# Fitting a minibinder to a helical face of transmembrane protein 208

The binder covers a mostly helical surface of Haemonchus transmembrane protein 208, where leucine, valine and alanine side chains lie among threonines and a few charged residues. No binding was measured, so every structure and outcome described here is a computer prediction.

Target sequence: MSAPDPKKESAPDPKKEKTPESTTKSKSEKPGKPQESIVTVILTAIQNIWTKIANFFYTLFMVIKFIVTKPDVAWDLITTSFHLIKVAKEAGLWSWSQLWDMFYMQTIAPMVRAQQVEDAVKAQ

Starting binder sequence: DDDDKKEILNEYIEAIEELASKFRKLKKKVKPDSSKSILVDAFFDNLENYKEILKAVINSKNFSKLSKKAEKKIKKNIRLFFRFLEEKFEKLEK

Modelled complex:
Amino acid sequence: MSAPDPKKESAPDPKKEKTPESTTKSKSEKPGKPQESIVTVILTAIQNIWTKIANFFYTLFMVIKFIVTKPDVAWDLITTSFHLIKVAKEAGLWSWSQLWDMFYMQTIAPMVRAQQVEDAVKAQ
Amino acid sequence: DDDDKKEILNEYIEAIEELASKFRKLKKKVKPDSSKSILVDAFFDNLENYKEILKAVINSKNFSKLSKKAEKKIKKNIRLFFRFLEEKFEKLEK
Repeated sequence: MSAPDPKKESAPDPKKEKTPESTTKSKSEKPGKPQESIVTVILTAIQNIWTKIANFFYTLFMVIKFIVTKPDVAWDLITTSFHLIKVAKEAGLWSWSQLWDMFYMQTIAPMVRAQQVEDAVKAQ
Repeated sequence: DDDDKKEILNEYIEAIEELASKFRKLKKKVKPDSSKSILVDAFFDNLENYKEILKAVINSKNFSKLSKKAEKKIKKNIRLFFRFLEEKFEKLEK
């Protein structure tokens, strides 16, 4: 006594009539794509790479400056973050990339922000 | 049993909330933008993140599959974390 439940999804399921898609091939009349847009994409990509490199060295410098000027605070920040990371690692729910992000947000980012604030105050 | 394990972790979460409350009150007493203020903020944020990690463990689909070795390491790390932060709280409170 089964009652089949229909999955009606149907409507006619499309069959596969693969008409050669003569219109999809680009026909394409295409107005020519500007060459400048390709150059702009490449230059933007190069700029993004250089920006990431510059941000990395800026962060490294600010962290080193923080550690050299406040080593006891830096030690306590690092130690506290390692306790967090150890538990997250043992739970096994997070990838290595996620563990690095936890460490970065809990240790490196606060050091950089604190050093930025201190530098801004001293420049005034 | 899973319910017993969850109860133990929930007790740790409650203890974390109590310690986080103590750090929040301590923040009102420390000088803004000082080294103590940086540490108090970081310790509070770490306690809140630790709490969220334990909640994620409790709610995980694989919670029942957590090995006894991993469970022992988690309990050990929680106790070391509490001891470390309680010592730092007392030092900062002076």

The 94-residue binder uses mainly two helices. Helix 2 runs from target V73 and A114, past T80 and L84, to W94. Helix 4 follows the target from D76 to A91. Each trial mutates the working design, the best binder so far, which is initially the starting sequence.

## Along the two contact helices

Trial 1 combines V to L at position 57 with I to Y at position 74, and comes out behind in the prediction. Binder I74 rests against target E90 and A91, whereas the tyrosine only grazes V87. Position 57 stays at the fringe. The lost packing at 74 is a plausible cause, though the mutations are not tested separately.

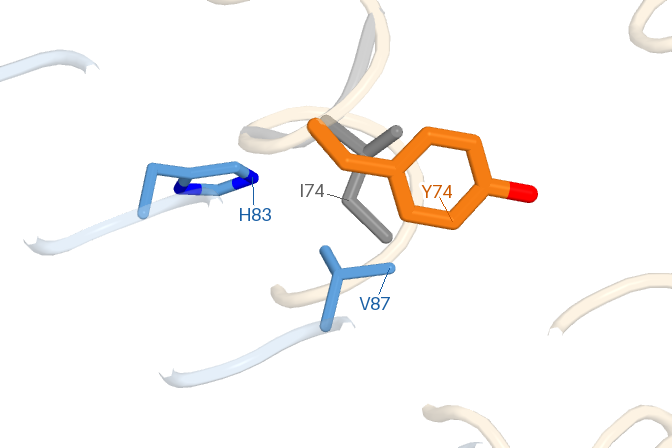
I to Y at position 74 near target H83 and V87, with the old binder overlaid on the new pose, the old side chain gray, the new one orange and target residues blue. These views use one predicted model apiece and draw its polar contacts as dashes; the text goes by what most predictions agree on, which may be fewer bonds.

In trial 2, N to S at position 46 and I to V at position 53 are predicted to be tolerated, with no gain, so neither is kept. Serine gives up the asparagine's hydrogen bond to the backbone of target T80, but bonds to Q106 through its own backbone. Valine keeps target A88 and W94 and trades L84 for V87. The new contacts may offset the losses.

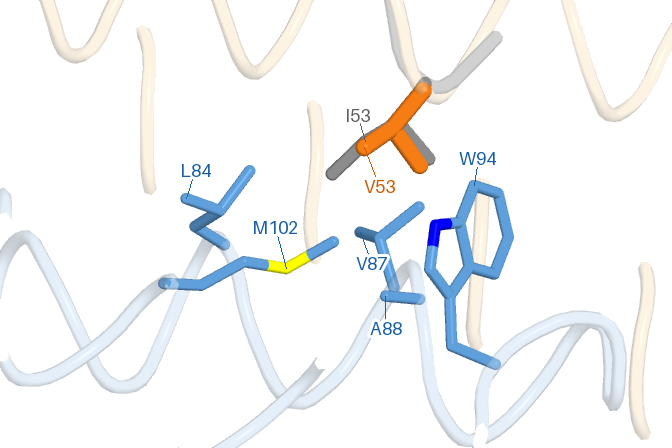
I to V at position 53 among target L84, V87, A88 and W94.

Trial 3, L to W at position 39 with A to Y at position 42, is far inferior by the score. Binder L39 originally sits against target V73 and L77, and binder A42 lightly meets L77 and Q106. The variant cannot be placed reliably, perhaps because two large rings crowd this region.

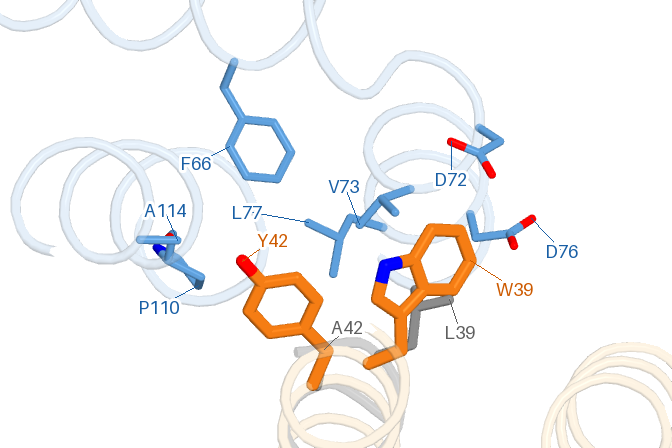
L to W at position 39 and A to Y at position 42, overlaid on the earlier pose near target V73, L77 and P110.

Trial 4 makes L to A at position 39 and F to L at position 81, and the pair is predicted to be damaging. Alanine reaches target V73 but no longer L77, while position 81 shifts from target H83 to T80. A new salt bridge joins binder D45 to target R113, but apparently cannot make up for thinner packing on target L84, V87 and A88.

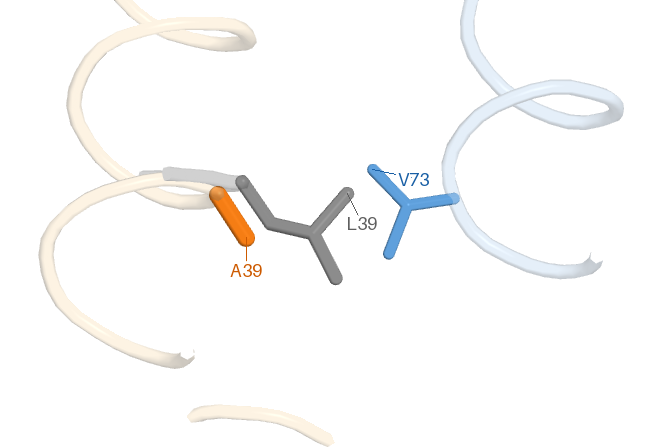
L to A at position 39 beside target V73, with the old binder overlaid on the new pose.

## Around target T80

F to Y at position 43, in trial 5, comes out far behind in the prediction. The phenylalanine lies against target T80, and adding a single hydroxyl leaves the binding position uncertain. The site may lack the room or the hydrogen-bond partner that a buried hydroxyl needs.

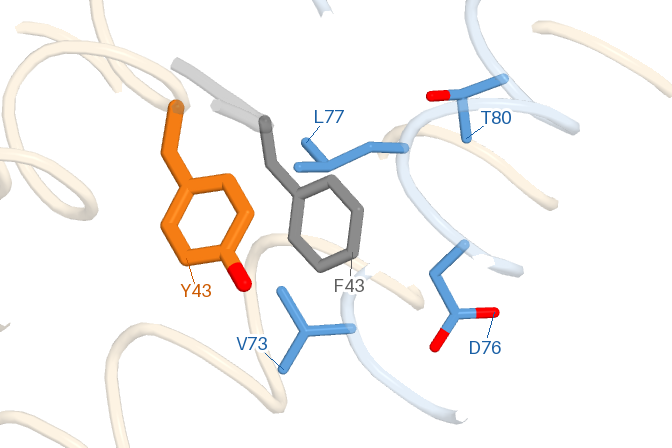
F to Y at position 43 near target V73, D76, L77 and T80.

Trial 6 pairs F to V at position 43 with F to I at position 84 and is inferior by the score. Valine finds no consistent target contact, and isoleucine keeps target T80 but loses T79. These smaller, branched side chains probably cover the helix less well than flat rings.

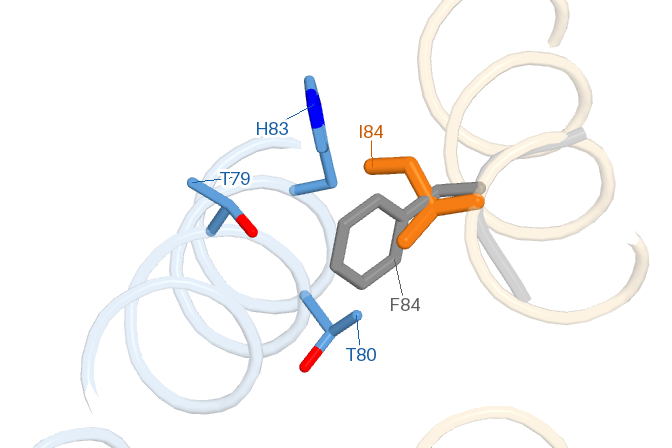
F to I at position 84 near target T79, T80 and H83, with the old binder overlaid on the new pose.

In trial 7, F to I at position 43 is predicted to be severely damaging. With the ring gone from target T80, no dependable placement emerges. Hydrophobicity alone seems insufficient here.

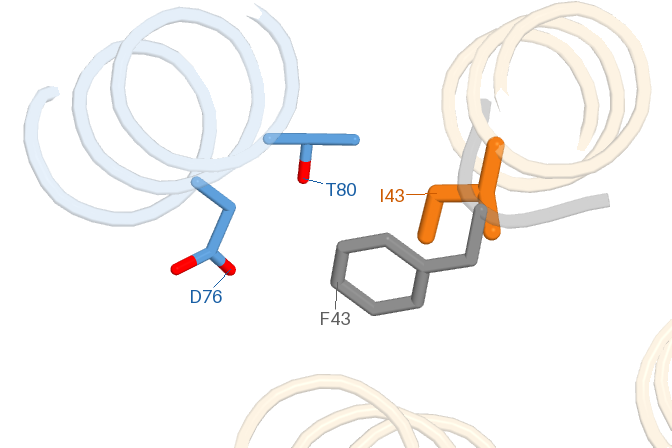
F to I at position 43 beside target D76 and T80.

Trial 8, L to T at position 85, falls behind in the prediction. Both residues only brush target T80, so direct contact explains little. Binder N49 loses target L84 as other contacts form, and threonine, being polar and less suited to helices, may unsettle the binder itself.

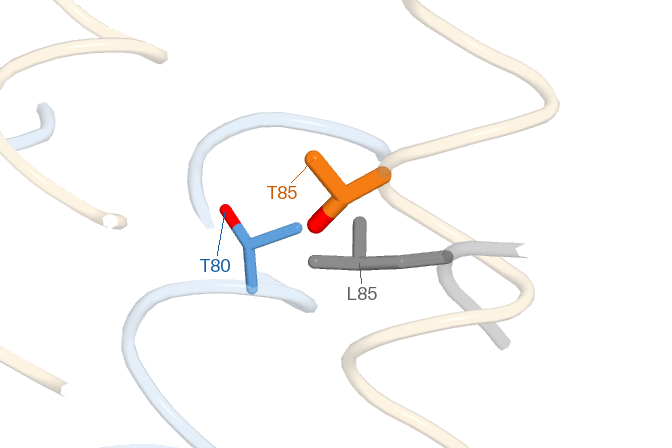
L to T at position 85 beside target T80.

## The target's loop and the helix leading to it

V to N at position 57 makes trial 9 inferior by the score. Either side chain skims target A91 and L93, and binder N49 again loses target L84. A polar amide may be a poor match for this nonpolar edge.

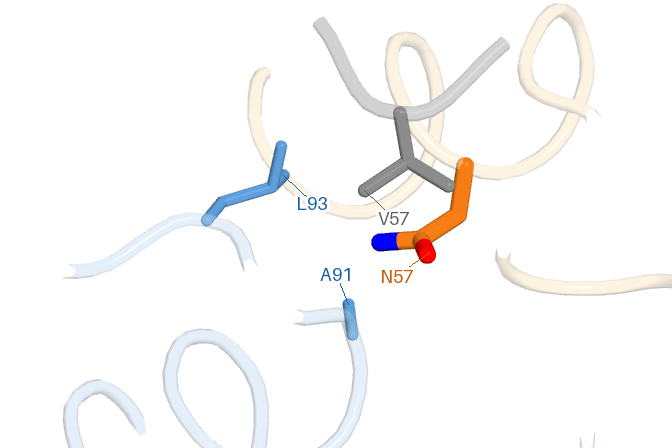
V to N at position 57 near target A91 and L93.

Trial 10 introduces A to P at position 70 and F to Y at position 84, a combination predicted to be damaging. Tyrosine keeps target T80, loses T79 and gains packing and a hydrogen bond with D76. Position 70 still hardly meets target E90, but proline could distort helix 4 and mask any benefit from that bond.

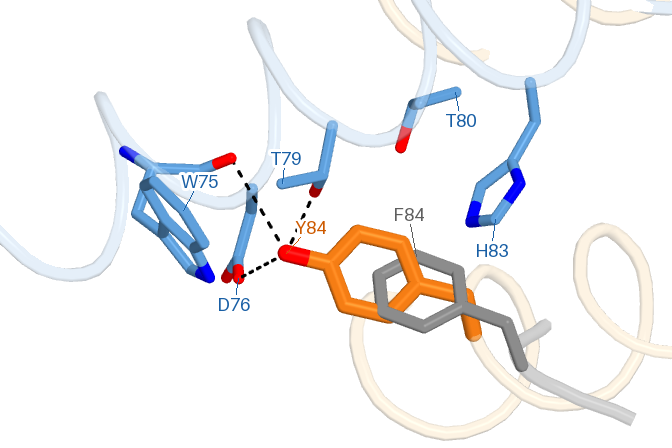
F to Y at position 84 among target D76, T79 and T80.

With A to G at position 42 and N to H at position 77, trial 11 comes out behind in the prediction. Glycine loses a faint contact with target Q106, and position 77 moves from target V87 to K86. Glycine's flexibility may weaken helix 2, although either mutation could be responsible.

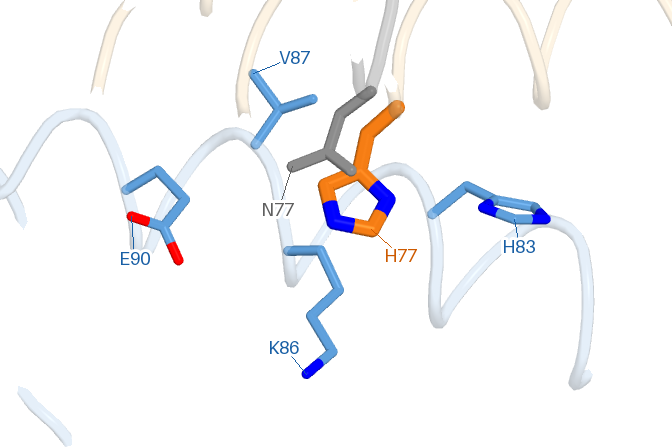
N to H at position 77 near target H83, K86, V87 and E90.

Trial 12, N to Q at position 46 plus V to S at position 57, is inferior by the score. The longer amide still bonds to target T80 and also reaches the backbone of Q106, but the bond to T80's backbone is gone. Serine remains marginal beside target A91 and L93. Altered bond geometry or polarity at 57 could explain the decline.

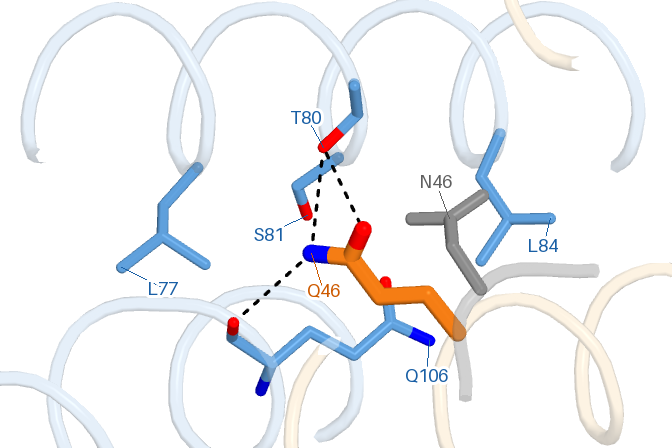
N to Q at position 46 among target T80, L84 and Q106.

The prediction puts trial 13, A to K at position 56, behind the working design. Alanine nestles against target W94, whereas lysine only glances off L93. A small methyl group seems to suit the tryptophan ring better than a long, charged chain.

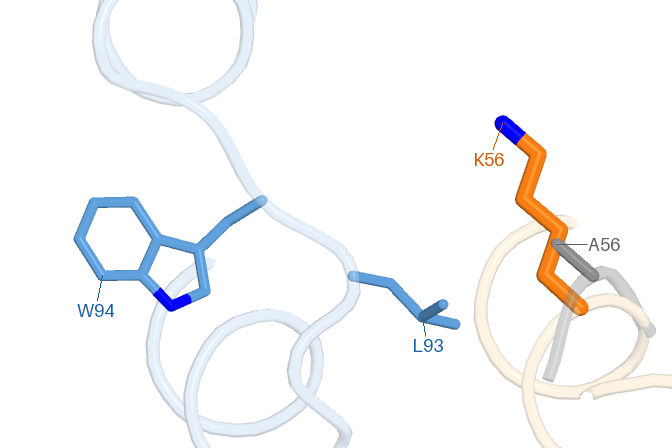
A to K at position 56 beside target L93 and W94.

## Target H83 and the flanking patches

Trial 14, F to Y at position 81, is predicted to be advantageous and becomes the working design. Both rings lie against target H83, while target V87 gains binder I53 and loses binder N77. No new hydrogen bond accounts for the result. The hydroxyl may simply suit the polar surroundings of the histidine.

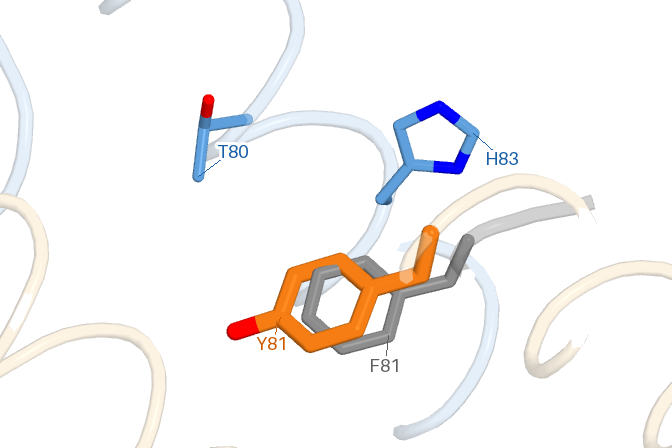
F to Y at position 81 near target T80 and H83.

In trial 15, A to R at position 42 is far inferior by the score to this new working design. Alanine now fits against target P110. Arginine keeps that contact and adds L77, but the backbone of binder N46 loses its hydrogen bond to target Q106. Bulk and charge probably disturb a close approach between helices.

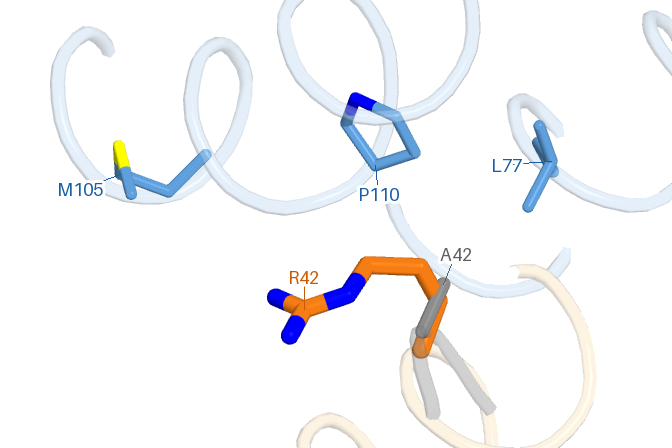
A to R at position 42 among target L77, M105 and P110.

Trial 16 joins D to Y at position 33 with L to F at position 39 and comes out behind in the prediction. Position 33 stays at the edge of target V117. Phenylalanine keeps target V73 but loses L77, as alanine does, suggesting that leucine's shape helps it span both.

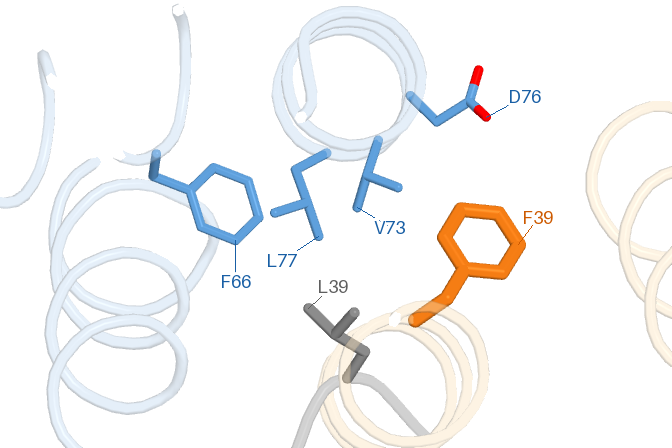
L to F at position 39 near target F66, V73 and L77.

L to D at position 80, in trial 17, is predicted to be tolerated but brings no improvement and is not carried forward. Both side chains make only slight contact with target H83, which may be why adding a charge matters so little.

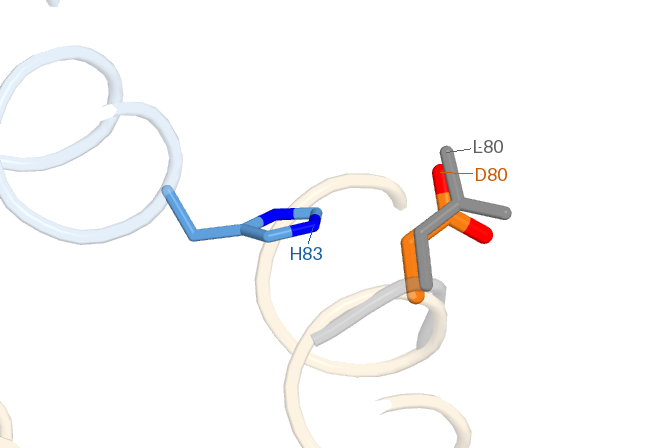
L to D at position 80 beside target H83.

Trial 18, F to L at position 43, is predicted to be damaging. In the working design the ring spans target D76, L77 and T80, while leucine scarcely reaches T80. An added hydrogen bond from binder N46 to target T80 apparently does not replace that broad coverage.

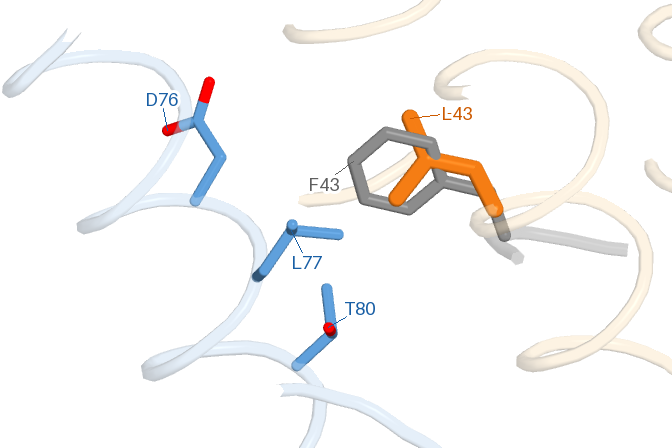
F to L at position 43 near target D76, L77 and T80.

Trial 19 combines S to V at position 35 with V to F at position 57 and is superior by the score, so both are kept. Two glancing contacts become close ones, with valine on target A114 and phenylalanine on target A91. Binder I38 also gains target P110, and binder N62 bonds to the backbone of target A91. Added nonpolar packing at opposite ends plausibly helps, though neither mutation can be credited alone.

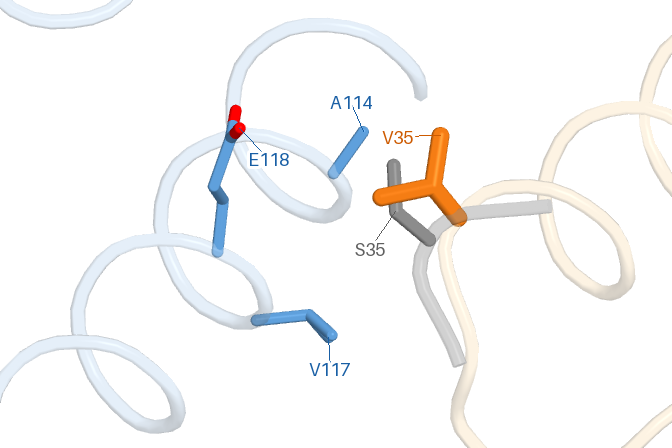
S to V at position 35 near target A114, V117 and E118.

## What the target wants from a binder

The best design carries S to V at position 35, V to F at position 57 and F to Y at position 81. It comes out far ahead of the start in the prediction, with a confidently modelled interface.

Final binder sequence: DDDDKKEILNEYIEAIEELASKFRKLKKKVKPDSVKSILVDAFFDNLENYKEILKAFINSKNFSKLSKKAEKKIKKNIRLYFRFLEEKFEKLEK

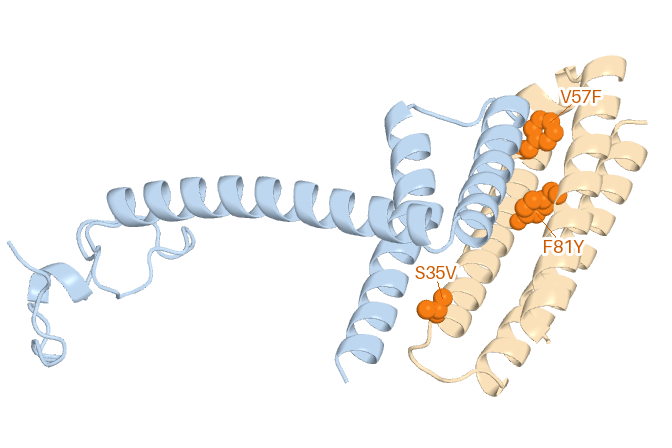
The whole final complex, with the target pale blue, the binder pale orange and side chains that differ from the start as orange spheres.

At the centre, the predictions favor aromatic rings: binder F43 against target T80, Y81 against target H83 and, less certainly, F84 across target D76, T79 and T80. Position 43 looks especially strict, since every variant replacing its phenylalanine falls behind.

Along helix 2, they favor leucine at 39 for target V73 and L77, and alanine at 42 beside target P110. Binder Y50 and I53 cover target L84 and V87, while the nonpolar pair V35 and F57 covers the target alanines at either end. Binder N46 supplies hydrogen bonds to target T80 and Q106, and binder K88, never mutated, forms a salt bridge with target D76.

The predictions disfavor long, charged side chains at 42 and 56, small polar ones at 57, and threonine at 85. Proline and glycine in the contact helices also look risky, though each appears only alongside another mutation. Overall, close packing seems a better guide to predicted binding than an extra hydrogen bond or salt bridge.